# A nanobody against dynein light chain

The target is dynein light chain from Schistosomatidae.

Target sequence: MTSSDNKLVAVVKYVDMPEEMQNDAVELCYQGMEKFGEECKIATYLKKEFDNRYGKHWHCVVGKSFGSYISHEENKFIFFHLNDYYVILYKAG

Starting nanobody, numbered sequentially along the chain: QVQLVESGGGLVQAGGSLRLSCAASGFTYDNNNMGWYRQAPGKQRELVAAIAFSTYTNYGDSVKGRFTISRGNAKNTVYLQMNSLSVEDTAVYYCARFRVVVLDVEDESSYDYWGQGTQVTVSS

Structure prediction before any mutation:
């Protein structure tokens, strides 16, 4: 049990994405975390919302520890964390 | 261009209430990730309340249960309802807005826009 029960920290680690889209990604991640307890459901939520807003072929990875190396469309990649969850969201395909 | 405008400050008797408001304008997108800070004479600026995303709120320990942060009808407006005021609440109250890249609501460096402040004076 940690003492951080009402703490909110979001940090963009690496980004190639317009600021409004960055805000959407972090906001949707927060909403997904509140609605769901599982990483795959959070990832699905982000991916589907970005498909609706910004066109098809978004991909999302949510986890607490992972490595990645990804080719993506220009201006369509964000890597951030929100508290303990690390998130990659990008468009490719 | 970008502005944060506080209003609602003034003089109030101990035990009374005030409601502060903050209107943000000049931003290129709607974002009500905002907070209130205050600075009393001779003290460091401290977090009063923050509101972020759809439902997140956080409060400084000395104001929990007495103050409430909320959003107005427009996404770029927030309110601070201050109840059961005491002399220790006398301060300049500042509205501030979070940066996109780093968001830690308890860290002043997370805020990239600040209002000019509104004075709240609580008399005994």
């Amino acid at each position: 049990m940690t003492s951080s029960d009402n703490k909110l920290v979001a940090v963009v680690k690496y980004v190639d994405m317009p600021e409004e889209m960055q805000n959407d990604a972090v906001e949707l991640c927060y909403q997904g975390m509140e609605k769901f307890g599982e990483e795959c459901k959070i990832a699905t939520y982000l991916k589907k919302e970005f498909d609706n807003r910004y066109g098809k072929h978004w991909h999302c990875v949510v986890g607490k520890s992972f490595g990645s190396y990804i080719s993506h469309e220009e201006n369509k990649f964000i890597f951030f964390h929100l508290n303990d969850y690390y998130v990659i969201l990008y468009k490719a395909g | 261009q970008v502005q944060l405008v506080e209003s609602g400050g003034g003089l109030v008797q101990a035990g009374g209430s005030l409601r502060l408001s903050c209107a943000a304008s000049g931003f290129t997108y709607d974002n009500n990730n905002m907070g209130w800070y205050r600075q009393a004479p001779g003290k460091q600026r401290e977090l009063v309340a923050a509101i972020a995303f759809s439902t997140y709120t956080n409060y400084g320990d000395s104001v929990k249960g007495r103050f409430t942060i909320s959003r107005g009808n427009a996404k770029n407006t927030v309110y601070l309802q201050m109840n059961s005021l005491s002399v220790e609440d006398t301060a300049v109250y500042y509205c501030a807005r979070f940066r996109v890249v780093v968001l830690d609501v308890e860290d002043e460096s997370s805020y990239d826009y600040w209002g000019q402040g509104t004075q709240v004076t609580v008399s005994s």

All structures and effects on binding described here are computed, and none is measured.

## CDR2 and the target helix

Q: Does the nanobody change F53I help or hurt predicted binding?

A: It hurts, compared with the reference, meaning the best design so far (here the starting one). In CDR2, F53 rests against target L8 and the helix residues V26, E27 and Y30. The mutant cannot be placed reliably on the target, but a branched side chain probably covers this patch less well than a flat ring.

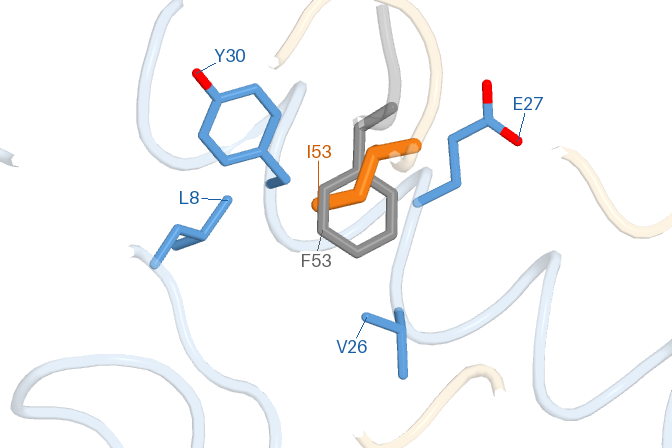
F53I beside target L8, V26, E27 and Y30, with the old side chain gray, the new one orange and target residues blue. Here and below, any dashes link polar atoms that lie close in one sampled model; the text counts only contacts that most of the models share.

Q: Would dropping F53R from the panel mean missing a better binder?

A: No, drop it; predicted binding declines. Arginine could in principle pair with target E27, but no dependable binding mode emerges. Its charge may sit poorly against target L8 and V26, which the phenylalanine covers.

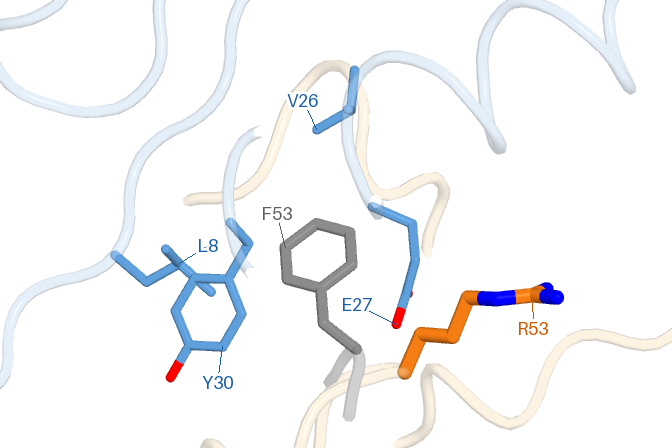
F53R laid onto the earlier design's pose, with target L8, V26, E27 and Y30.

Q: Is the T55K mutant worse at binding the target than the reference?

A: Yes, it is predicted to be worse. Binder T55 hydrogen-bonds to E34 on the target helix, so a lysine salt bridge might seem plausible. The mutant's placement is too uncertain to show one, and the long side chain may not fit where the short threonine does.

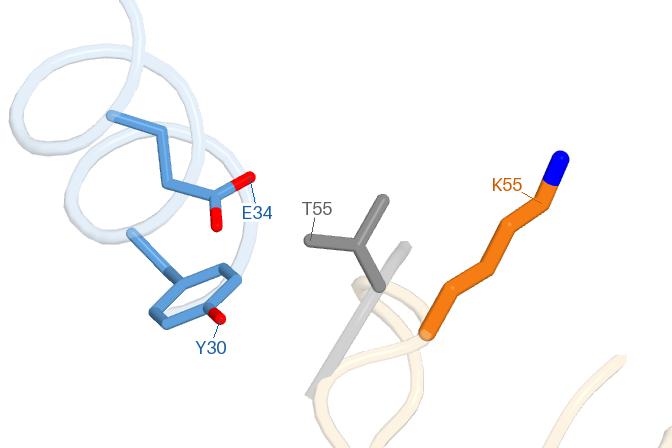
T55K laid onto the earlier design's pose, with target Y30 and E34.

## The target strand, N-terminal loop and helix

Q: Does V102Y help or hurt?

A: It helps in the prediction, and this mutant becomes the reference. In CDR3, V102 only grazes target A10, whereas tyrosine lies against V11 on the target strand. The longer side chain probably reaches nonpolar surface that valine cannot. Elsewhere, binder T55 gains a hydrogen bond to target Y30, and binder Y29 stops packing against target N23.

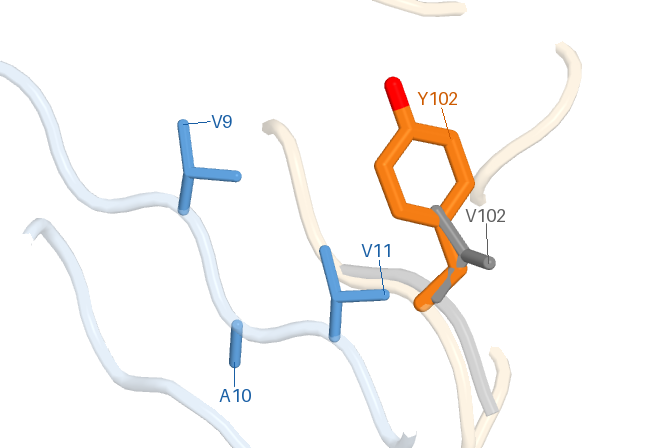
V102Y with target V9, A10 and V11.

Q: If N58K is left off the panel, is a better binder missed?

A: No, it is expected to bind about the same, and the reference stays. Binder N58, in CDR2, just brushes target N6, and lysine makes similarly faint contact with target S4 and N6. Binder Y29 regains its packing against target N23 but loses a hydrogen bond to target E19, perhaps an even trade.

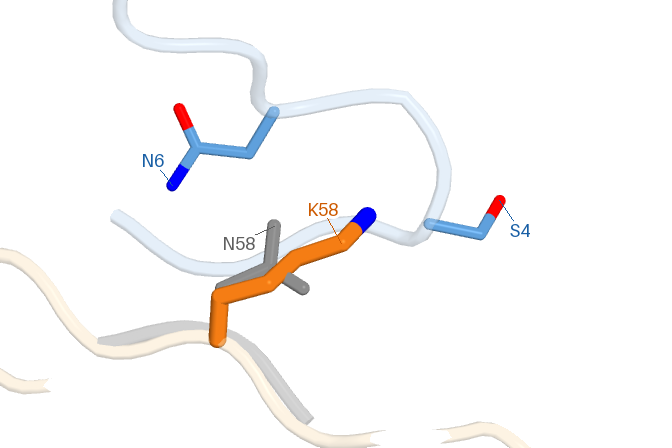
N58K with target S4 and N6.

Q: Does the Y29L mutant bind less well than the reference?

A: Yes, its computed binding is far worse. Binder Y29, in CDR1, hydrogen-bonds to target E19 and lies against E19 and E20 on the helix. Leucine has neither the ring nor a hydroxyl to offer this acidic patch. That may explain the loss, though the mutant yields no trustworthy structure of the complex.

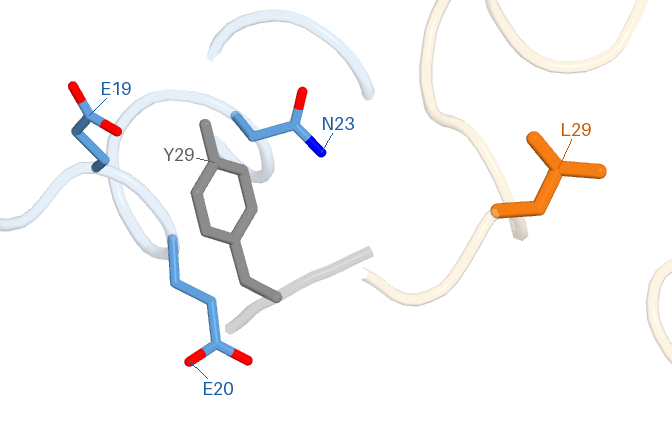
Y29L laid onto the earlier design's pose, with target E19, E20 and N23.

Q: Does F53N help or hurt?

A: It hurts predicted binding badly. The ring that covers target L8, V26, E27 and Y30 gives way to a small polar amide, and the binder's position becomes uncertain. Aliphatic, charged and polar replacements all fall short, which suggests that this patch needs a broad aromatic surface.

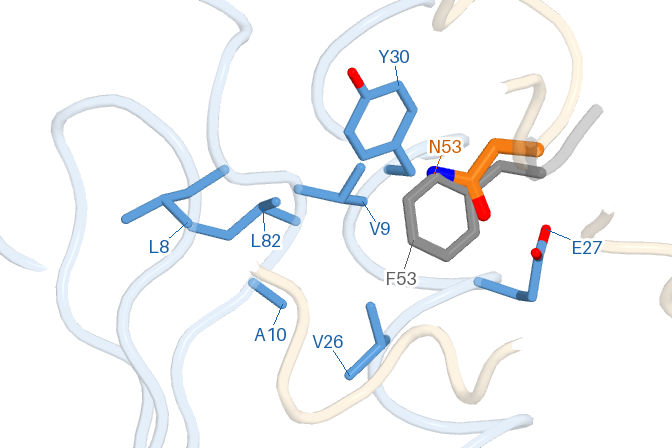
F53N with target L8, V9, A10, V26, E27, Y30 and L82.

Q: Would dropping V101S mean missing a better binder?

A: Yes, keep it; it is predicted to bind better, and it joins V102Y in the reference. Both valine and serine at this CDR3 position pair backbone to backbone with target V12 and pack against it. The contacts therefore do not explain the gain.

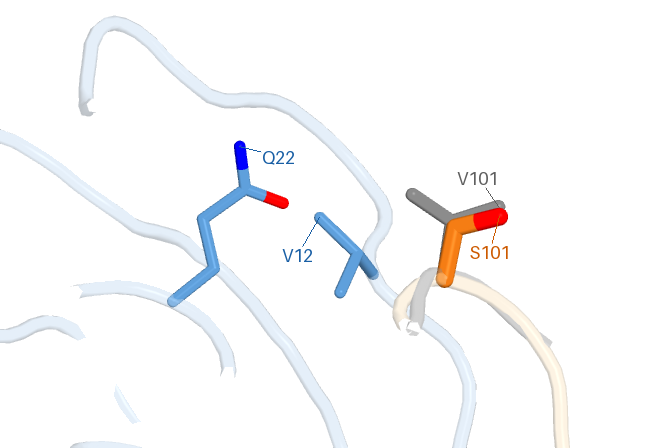
V101S with target V12 and Q22.

Q: With S101 now in the binder, is the N58K mutant worse than the reference?

A: No, it is modelled as roughly equivalent, and it is not carried forward. Binder N58 now hydrogen-bonds to the backbone of target N6, while lysine only skims target S4 and D5. Binder L103 also gains packing against target L8. The lost bond either matters little or is offset.

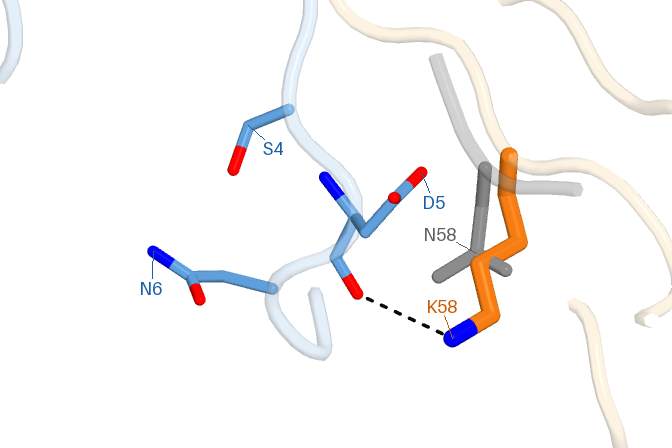
N58K with target S4, D5 and N6.

Q: Does S101W help or hurt?

A: It hurts computed binding. Like serine, tryptophan keeps the backbone hydrogen bond and the packing with target V12. The large ring finds no additional partner, so it may add bulk and exposed nonpolar surface for no return.

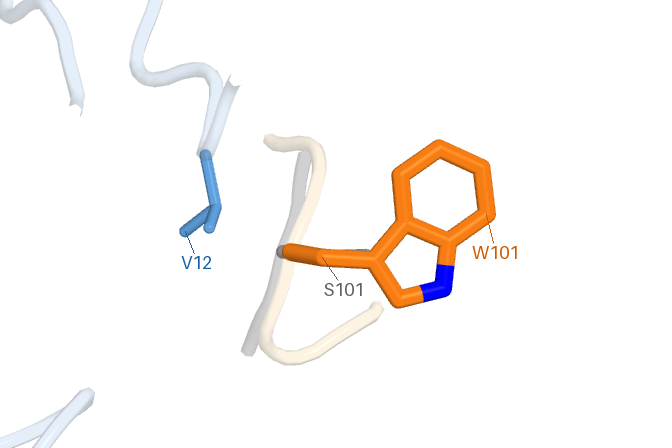
S101W with target V12.

Q: Suppose Y56M is cut from the panel. Does a better binder go with it?

A: No, predicted binding declines steeply. Binder Y56, in CDR2, nestles against target N6, L8 and Y30. Its hydroxyl bonds to the N6 backbone, and its own backbone bonds to Y30. Methionine keeps only the packing with L8 and Y30, and binder N58 also loses its bond to target N6. Tyrosine seems to bridge the target's loop and helix in a way that a flexible nonpolar chain cannot.

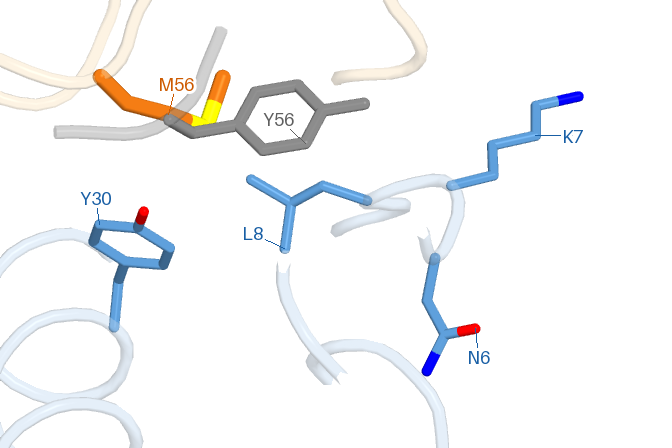
Y56M with target N6, K7, L8 and Y30.

## CDR3, from its base to the target strand

Q: Is the F98L mutant a worse binder than the reference?

A: No, it is predicted to be better, and the reference now carries F98L, V101S and V102Y. Neither residue at this CDR3 position touches the target steadily, and the only difference in contacts is that binder S101 stops packing against target V12. Leucine may help the loop settle, but the contacts give no clear reason.

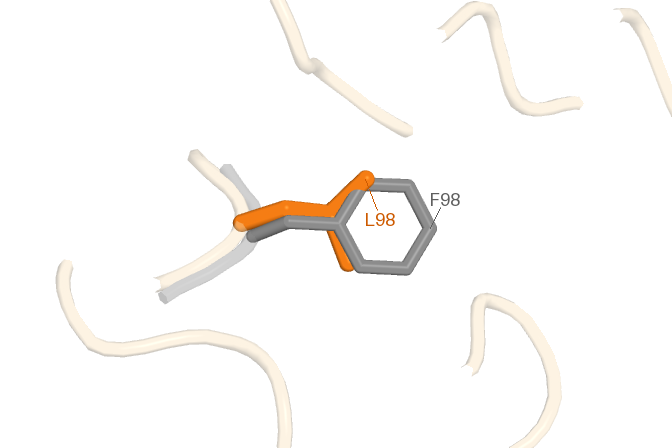
F98L, with no target residue close enough to be drawn.

Q: Does L103F help or hurt?

A: It hurts greatly in the prediction. Binder L103 pairs with the backbone of target A10, and phenylalanine keeps that bond while packing against target L8 and A10. Binder V105 gains a backbone pairing with target L8, binder S101 rests against target V12 again, and binder T55 switches its hydrogen bond from target Y30 to E34.

However, binder D104 loses a salt bridge with target K7, and binder V100 loses its packing against target Q22. The larger ring may shift CDR3, giving up contacts worth more than those it adds.

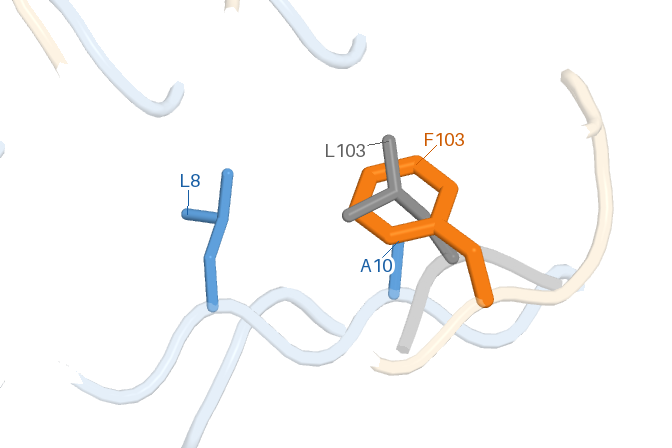
L103F with target L8 and A10.

Q: Would skipping the reversion S101V mean missing a better binder?

A: No, modelled binding declines. Valine keeps the backbone bond to target V12 and restores packing against it, yet the added contact brings no advantage. Serine is thus preferred to valine with either phenylalanine or leucine at binder position 98.

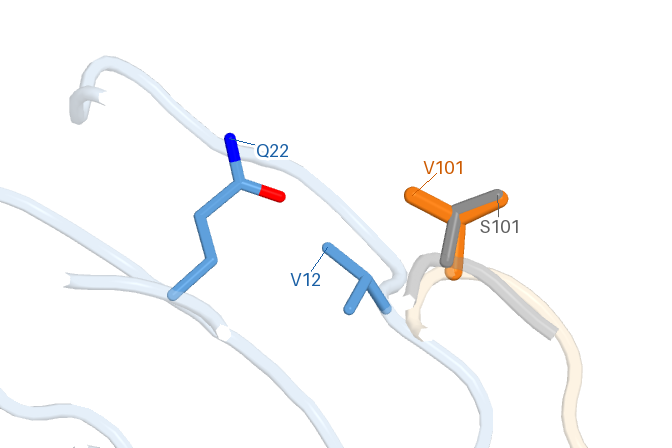
S101V with target V12 and Q22.

Q: Is the S101D mutant worse at binding than the reference?

A: Yes, it is computed to be worse. Aspartate also keeps the backbone bond and adds packing against target V12, but its charge gains no partner. Since serine outranks valine, tryptophan and aspartate, a small, uncharged polar side chain seems to suit this position, although the contacts do not show why.

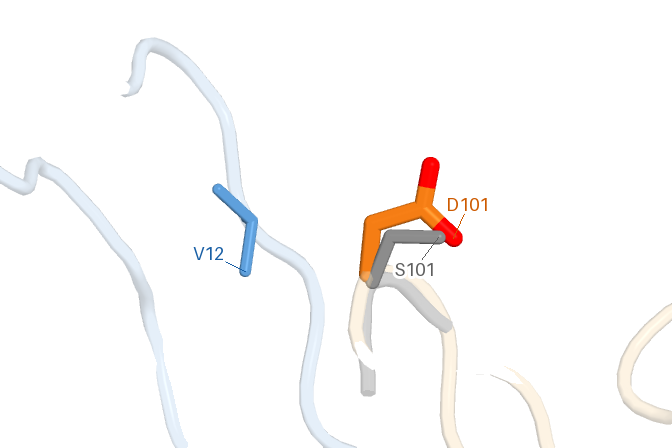
S101D with target V12.

## CDR2 and CDR3 at the target's N-terminal loop

Q: Does Y56L help or hurt?

A: It hurts predicted binding severely. Leucine still meets target L8 and Y30 but loses the tyrosine's packing and hydrogen bond with target N6. Binder T55 also loses its bond to target Y30. As with methionine, nonpolar contact alone appears insufficient.

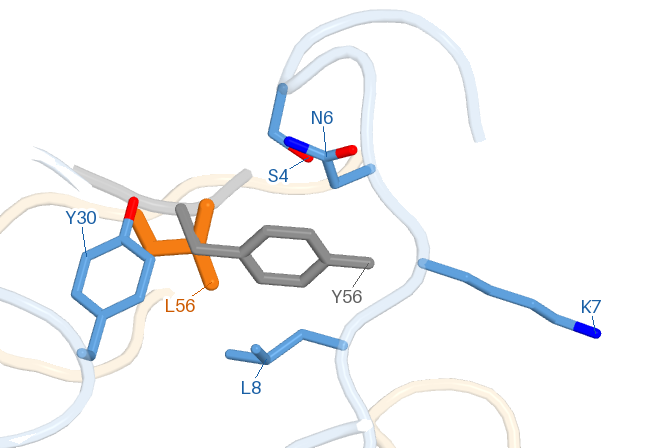
Y56L with target S4, N6, K7, L8 and Y30.

Q: Would leaving out D104S cost the panel a better binder?

A: No, expected binding falls sharply. Binder D104, in CDR3, forms a salt bridge with target K7 and lies against target V9, whereas the shorter, neutral serine only grazes target L8 and V9. The lost charge pair is a likely cause, consistent with its disappearance in the L103F mutant.

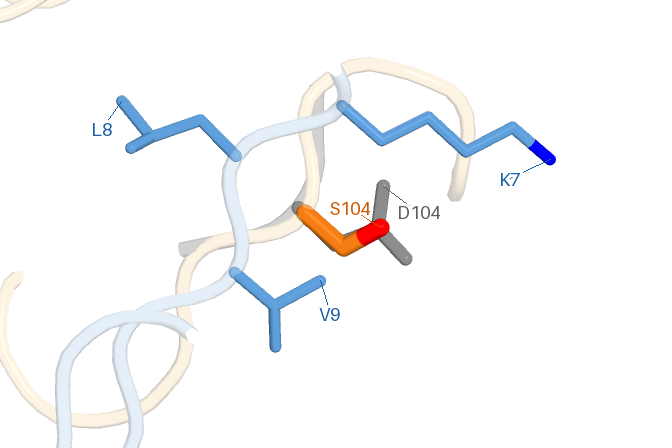
D104S with target K7, L8 and V9.

Q: With L98 now in the binder, is the Y56M mutant worse than the reference?

A: Yes, it is again predicted to be far worse. Of the tyrosine's partners, target N6, L8 and Y30, methionine retains only L8. The backbone of binder T57 also loses its hydrogen bond to target N6, which suggests that Y56 helps hold its CDR2 neighbours in place.

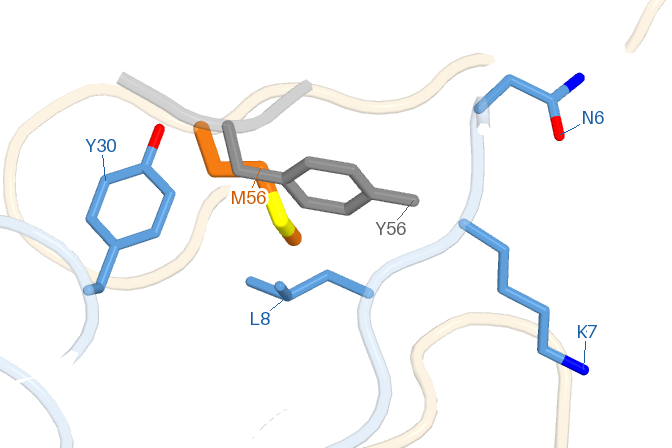
Y56M with target N6, K7, L8 and Y30.

## The whole interface

The best design overall carries F98L, V101S and V102Y. Its predicted binding is far better than that of the starting nanobody, and its interface is modelled with confidence.

Final sequence: QVQLVESGGGLVQAGGSLRLSCAASGFTYDNNNMGWYRQAPGKQRELVAAIAFSTYTNYGDSVKGRFTISRGNAKNTVYLQMNSLSVEDTAVYYCARLRVSYLDVEDESSYDYWGQGTQVTVSS

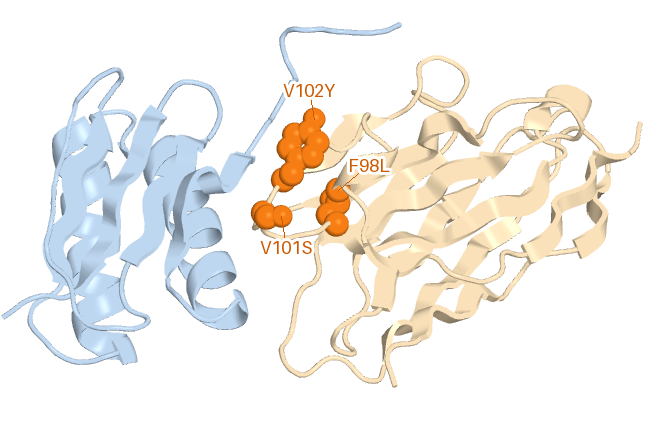
The final complex, with the target pale blue, the binder pale orange and side chains that differ from the start as orange spheres.

Against the target helix and the adjoining loop, the predictions favor aromatic side chains at binder positions 29, 53 and 56. Y29 lies on target E19, E20 and N23, and F53 covers target L8, V26, E27 and Y30. Y56 combines a ring against target L8 and Y30 with a hydroxyl for the target N6 backbone. Every nonaromatic replacement tried at these positions lowers predicted binding. Nearby, binder position 55 does better with threonine than lysine, while position 58 accepts asparagine or lysine.

In CDR3, the predictions favor backbone pairing of binder S101 and L103 with target V12 and A10, a tyrosine at 102 to reach target V11, and an aspartate at 104 to pair with target K7. They prefer small, neutral serine at binder position 101 and leucine at 98 and 103. They weigh against branched, bulky or acidic side chains at 101, phenylalanine at 98 or 103, and removing the charge at 104.